The binder covers a largely nonpolar surface of helices and short loops, with a few charged side chains among them, on an anti-sigma factor antagonist from Micromonosporaceae.

Target sequence: MTEQPATSLDRDDGTVTVRLHGEVDVLTVDEVRMALAEAIRSRPASVVVDLADLTFIDSTGLGAIVFGFQRAREADIAFALARPPAGIHRLLVLSGVLEVIKLSA

Starting design, a 90-residue minibinder: DPELERYRREFLEVKREFERVREREGPLLPDLVAEVSEYFNFSAGLFDFFAREPYDPEIARRFGRAALRNGREVLEELKREVEEEKRRRN

The two are predicted to dock like this:
């Protein structure tokens, strides 16, 4: 079976969507960091981190997302999360992350 | 940052109280306890991330304040559920 990469990027009309796939942990987090850096370097109007295909994330992975949010904020780029699966969404709510990073409608 | 350190310290106190509840009464509500444990471990990991990595102090303080408030609420809800389960079994 073909193994899917941990991230993919899609650019559309001033928005860069960084989609996360599978498990984000210490083994895959560098790919996430590089994808977010690339998205921000292109200076879009907004970056959206799409979580629809995410099956697992730990604190290392979320730390990388928060760091990306920090970088986007410094560059005046809008930054949001989108489409977390129910288990991921509950974790984001309870940990307080959504009080820091907003969830796109 | 002294405010973030205060939030972290208080959060870890709440986490320790959760761990005591888990040790004593975890078997009463094993699925709920497992879910709450994931939350405390995840949030503790984020506090560790903010201690070791470059961060904007304002972002870290907002996280810390929210995590502490939510941790207290989650623990209180767990305690209520434990007491209700004890009554059902009595």
């Amino acid at each position: 079976m073909t193994e899917q990469p941990a991230t993919s990027l899609d650019r559309d009309d001033g928005t860069v969507t960084v989609r996360l796939h599978g498990e984000v942990d210490v083994l895959t987090v560098d790919e996430v960091r590089m994808a977010l850096a690339e998205a921000i370097r292109s200076r879009p109007a907004s970056v959206v981190v799409d979580l629809a295909d995410l099956t697992f994330i730990d604190s290392t992975g979320l730390g990388a997302i928060v760091f990306g949010f920090q970088r986007a904020r410094e560059a005046d780029i809008a930054f949001a999360l989108a489409r977390p699966p129910a288990g991921i969404h509950r974790l984001l709510v309870l940990s307080g992350v959504l009080e820091v990073i907003k969830l796109s409608a | 940052d002294p405010e973030l350190e205060r939030y972290r310290r208080e959060f870890l106190e709440v986490k320790r109280e959760f761990e005591r509840v888990r040790e004593r009464e975890g078997p009463l509500l094993p699925d709920l306890v497992a879910e709450v444990s994931e939350y405390f471990n995840f949030s503790a990991g984020l506090f560790d991330f903010f201690a070791r990595e470059p961060y904007d102090p304002e972002i870290a303080r907002r996280f810390g304040r929210a995590a502490l408030r939510n941790g207290r609420e989650v623990l209180e809800e767990l305690k209520r559920e434990v007491e209700e389960e004890k009554r059902r079994r009595n």

The binder meets this surface with its second and third helices and the loop between them. Each mutant is made from the reference, meaning the best binder so far, and compared with it. All structures, and all verdicts on whether binding grows, fades or holds steady, come from computation rather than measurement.

## Position 56

Binder loop residue D56 forms a salt bridge with target R73 and rests against target Q70, which its backbone also hydrogen-bonds. What does D to T at position 56 do?

Result: Predicted binding is about the same. T56 keeps only the backbone hydrogen bond, and binder F63 now meets target S95. The salt bridge appears dispensable.

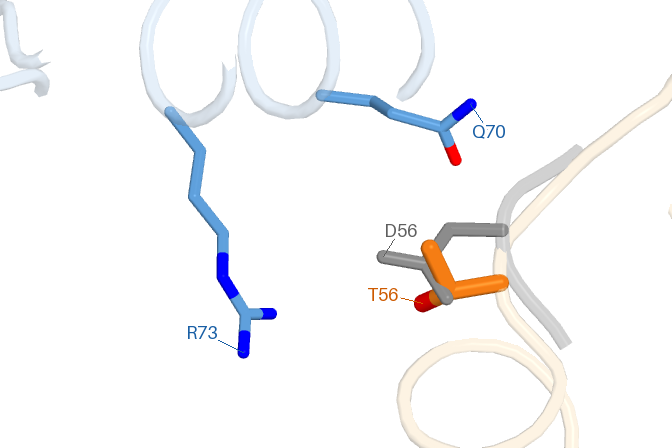
D to T at position 56, with the old side chain gray, the new one orange, and target Q70 and R73 blue. In every panel, a dashed line is a polar contact in that particular model; only those that persist from model to model count as bonds in the text.

## Position 70

In helix 3, N70 hydrogen-bonds to the backbone of target L94. How does N to S at position 70 fare?

Result: Predicted stability is essentially unchanged. Serine lies against target L94 without the hydrogen bond, and that packing may compensate.

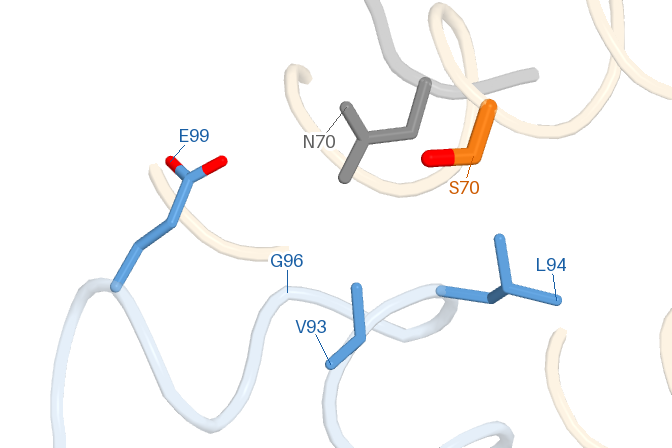
N to S at position 70, beside target V93, L94, G96 and E99.

## Leucine at position 50

F50, in helix 2, leans on target V66. What follows from F to L at position 50?

Result: Predicted binding holds steady. Leucine finds no consistent target partner, while binder P54 picks up target F67.

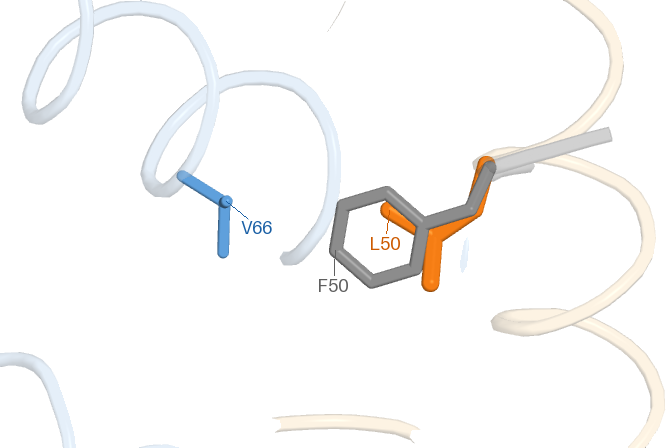
F to L at position 50, near target V66.

## Position 59

I59, in helix 3, sits against target F69, Q70 and R73. Does I to V at position 59 matter?

Result: The mutation is predicted to be roughly neutral. Valine touches target F69 and V100, while binder F49 reaches target F67 and binder F63 reaches target S95. The packing seems merely redistributed.

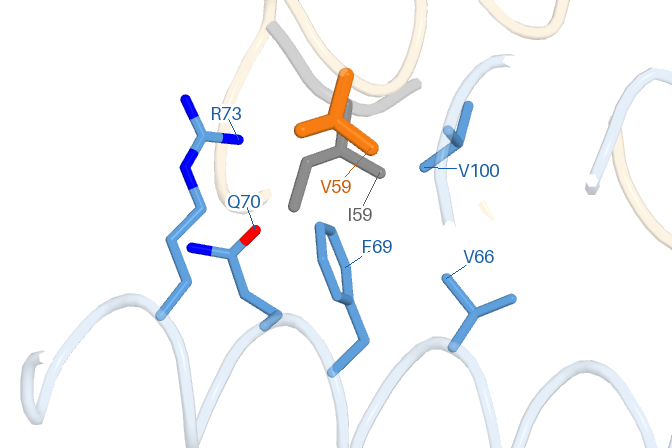
I to V at position 59, with target V66, F69, Q70, R73 and V100.

## Valine at position 50

The reference still has F50 against target V66. What about F to V at position 50?

Result: Predicted binding is much as before. Valine makes no lasting target contact, suggesting that the ring contributes little.

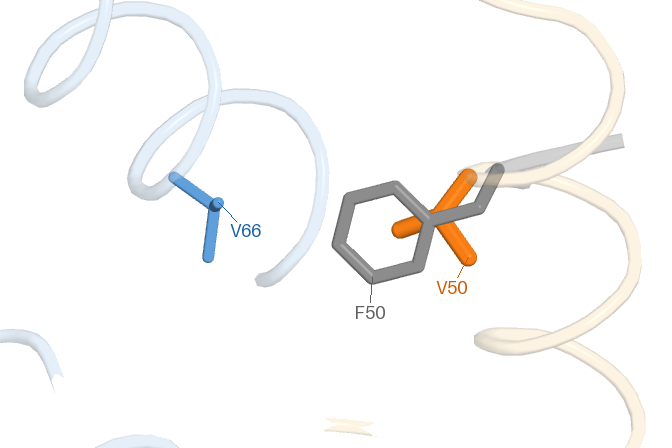
F to V at position 50, near target V66.

## Position 46

L46, in helix 2, contacts target L62. What is the effect of L to K at position 46?

Result: It is predicted to destabilize the complex, and is not kept. The mutant cannot be placed reliably, so its contacts are unknown. Burying a charge against nonpolar target surface is a plausible cost.

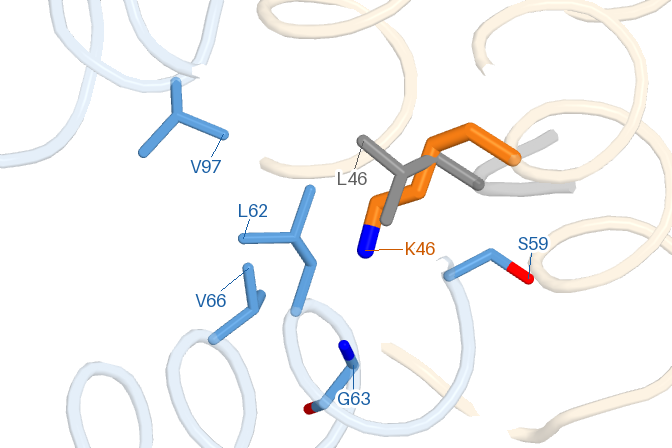
L to K at position 46, with target S59, L62, G63, V66 and V97.

## Position 35

E35, in helix 2, pairs its charge with target R90. How does E to F at position 35 compare?

Result: Predicted binding is comparable. The ring lies on target R90 and L94, perhaps offsetting the lost salt bridge. Binder I59 trades target Q70 for V100, and binder F63 gains target S95.

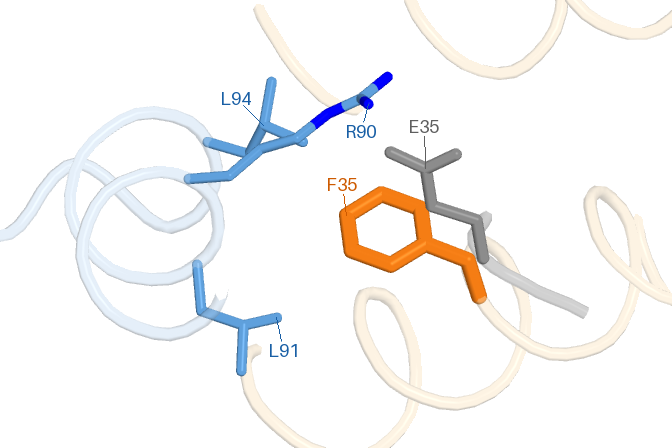
E to F at position 35, beside target R90, L91 and L94.

## Tryptophan at position 50

F to W at position 50 enlarges the ring that touches target V66. How does the complex respond?

Result: Its predicted stability stays level. Tryptophan touches the same valine, so the added bulk apparently finds nothing new.

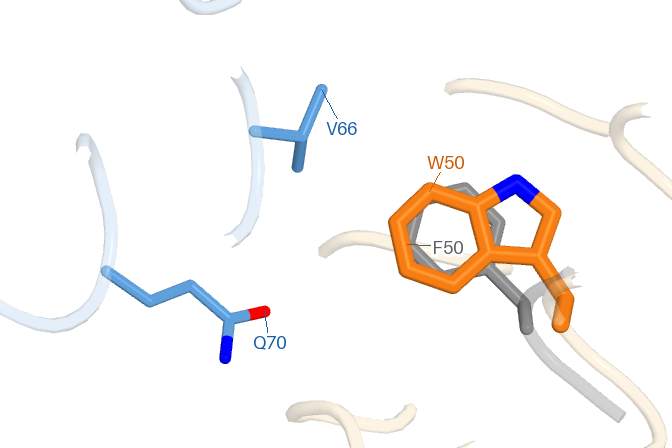
F to W at position 50, near target V66 and Q70.

## Position 38

E38, in helix 2, only grazes target L91. What comes of E to H at position 38?

Result: Predicted binding is stronger, and this mutant becomes the reference. Histidine settles against target F56 and L91, and binder F42 gains target I57. A mostly neutral ring probably suits these nonpolar neighbors better than a carboxylate.

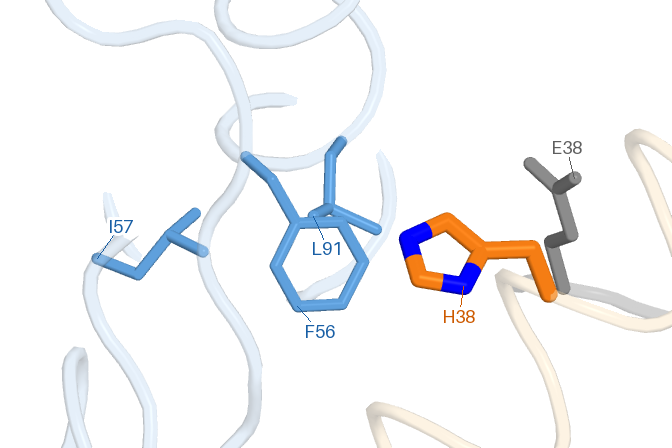
E to H at position 38, with target F56, I57 and L91.

## Position 58

In this reference, E58 of helix 3 makes only marginal contact with target R73. What does E to D at position 58 change?

Result: Predicted binding hardly moves. The shorter acid has no persistent target contact, but there was probably little to lose.

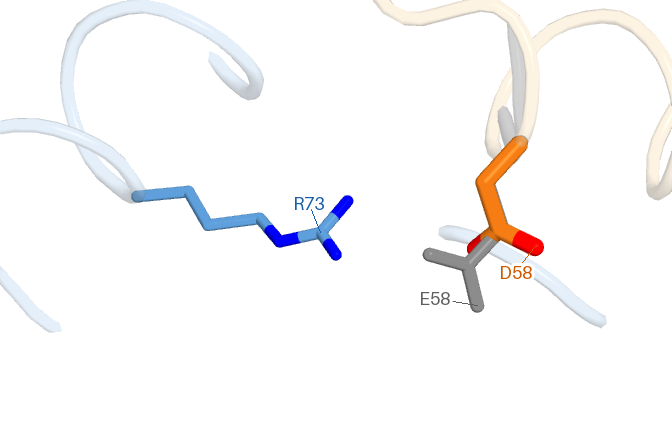
E to D at position 58, near target R73.

## Positions 63 and 67

In helix 3, F63 just brushes target S95, G96 and V100, and A67 scarcely reaches target L94 and S95. What happens with F to I at position 63 plus A to N at position 67?

Result: The pair is predicted to stabilize the complex and joins the reference. I63 nestles against target V66, G96, V97 and V100, and N67 against target S95. Binder A66 gains target E99, while binder L46 loses target L62. Isoleucine may fit the valine-rich patch better than a flat ring, but neither mutation can be credited alone.

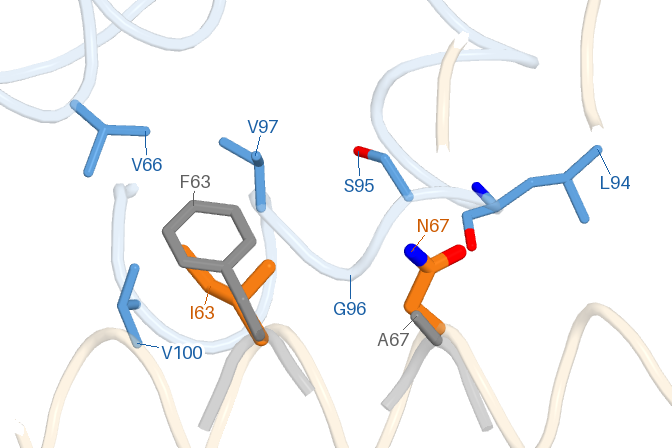
F to I at position 63 and A to N at position 67, with target V66, L94, S95, G96, V97 and V100.

## Position 39

Y39, in helix 2, rests on target L94. What if Y to F at position 39 removes its hydroxyl?

Result: No real shift in binding is predicted. Phenylalanine keeps that contact, so the ring seems sufficient.

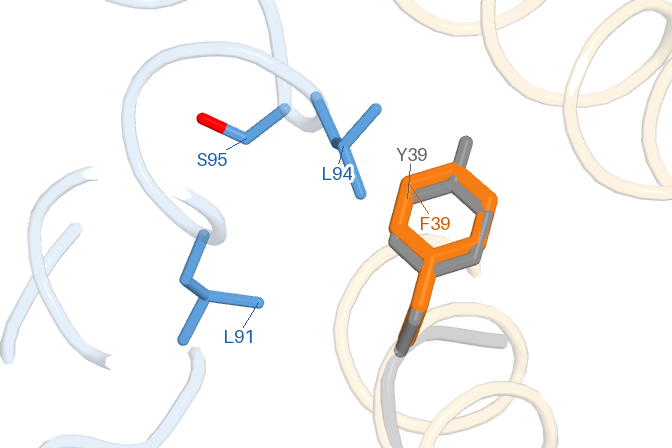
Y to F at position 39, beside target L91, L94 and S95.

## Position 66

A66, in helix 3, lies against target E99. How does A to L at position 66 turn out?

Result: Predicted binding is weaker, so alanine stays. Leucine still touches target E99, but binder R69 loses its salt bridge to that residue. Binder F50 and I59 also part from target V66 and Q70, respectively. The larger side chain may nudge the binder out of position.

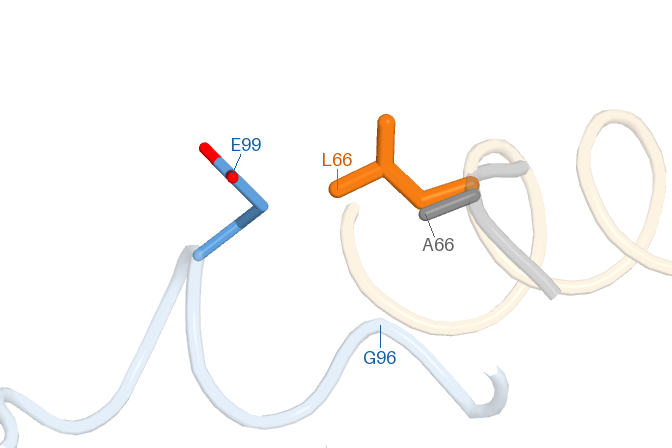
A to L at position 66, near target G96 and E99.

## Positions 62 and 74

In helix 3, R62 hydrogen-bonds to the backbone of target E99 and touches target V100, while V74 meets target L94. What do R to H at position 62 and V to W at position 74 do together?

Result: They are predicted to destabilize the complex, and the reference stands. H62 hydrogen-bonds to target E99 and touches it and target V100, W74 contacts target R90 and L94, and binder N67 hydrogen-bonds to the backbone of target S95. However, binder I63 loses target G96 and V97, and binder A66 loses target E99. Helix 3 may sit less snugly, though either mutation could be responsible.

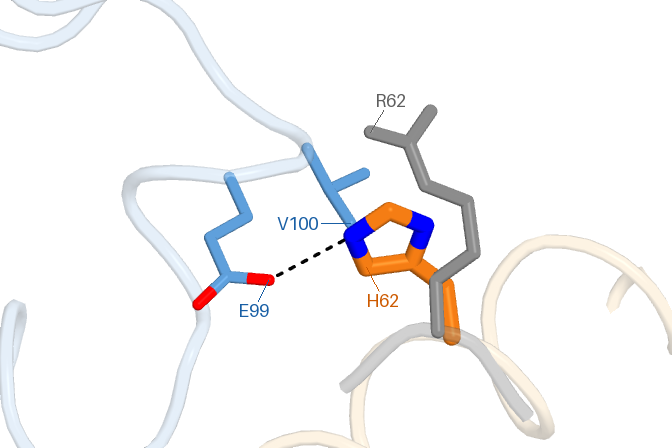
R to H at position 62, beside target E99 and V100.

## Position 42

F42, in helix 2, spreads over target I57, D58, S59, L62, L91 and S95. Where does F to V at position 42 lead?

Result: Predicted binding is far stronger, making this the reference. Valine retains target D58, S59, L62 and L91. Binder H38 now hydrogen-bonds to the backbone of target I57, binder Y39 reaches target L91, and binder L46 regains target L62. The bulky ring may have been holding its neighbors away from the target.

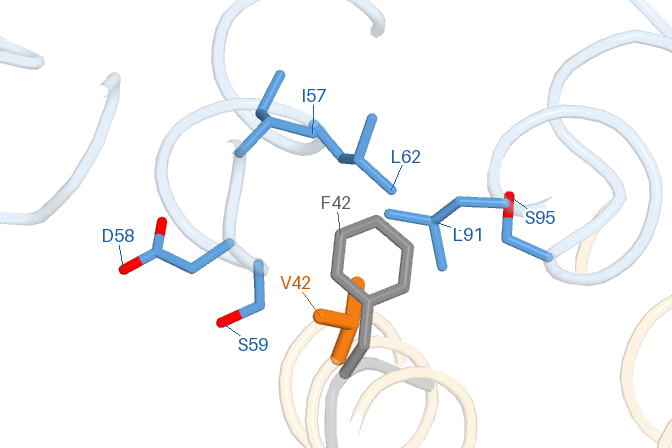
F to V at position 42, with target I57, D58, S59, L62, L91 and S95.

## Position 49

F49, in helix 2, has no consistent target partner in this reference. What does F to L at position 49 bring?

Result: The mutation is predicted to stabilize the complex and is kept. Leucine meets target S59, and binder Y55 meets target G63. A smaller, more flexible side chain may let the helix and loop settle closer.

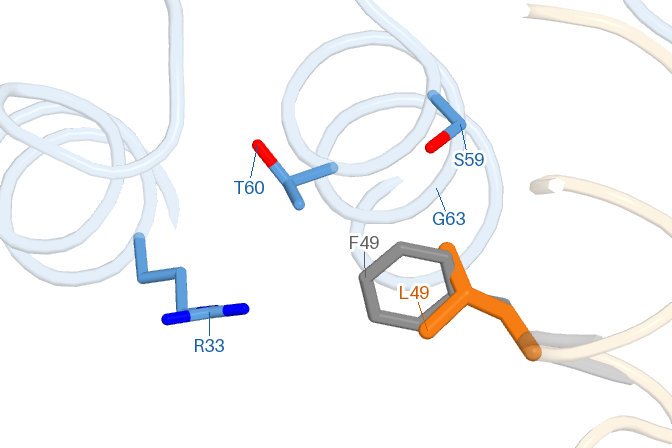
F to L at position 49, with target R33, S59, T60 and G63.

## What the target wants

This last mutant is the best overall, with far stronger predicted binding than the start. It carries H38, V42, L49, I63 and N67.

Final sequence: DPELERYRREFLEVKREFERVREREGPLLPDLVAEVSHYFNVSAGLFDLFAREPYDPEIARRIGRANLRNGREVLEELKREVEEEKRRRN

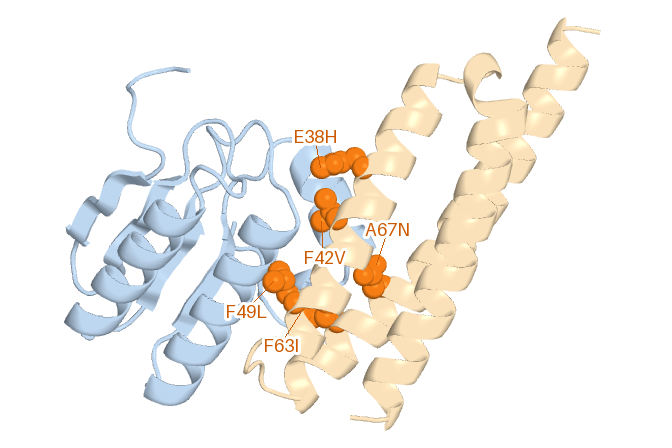
The final complex, with the target pale blue, the binder pale orange, and side chains that differ from the start as orange spheres.

On helix 2, the predictions favor histidine at 38, beside target F56 and the I57 backbone, and compact nonpolar side chains at 42, 46 and 49, around target S59 and L62. Either tyrosine or phenylalanine serves at 39.

On helix 3, they favor isoleucine at 63 together with asparagine at 67, covering the target's valine patch and S95, and a small residue at 66. Binder R62 and R69 engage target E99, while the binder's loop holds target Q70. Positions 35, 50, 56, 58, 59 and 70 tolerate the substitutions tried without predicted gain.

The predictions argue against lysine at 46, leucine at 66, histidine at 62 combined with tryptophan at 74, and phenylalanine at 42 or 49. A large side chain can touch more of this target yet fit it less well than a small one.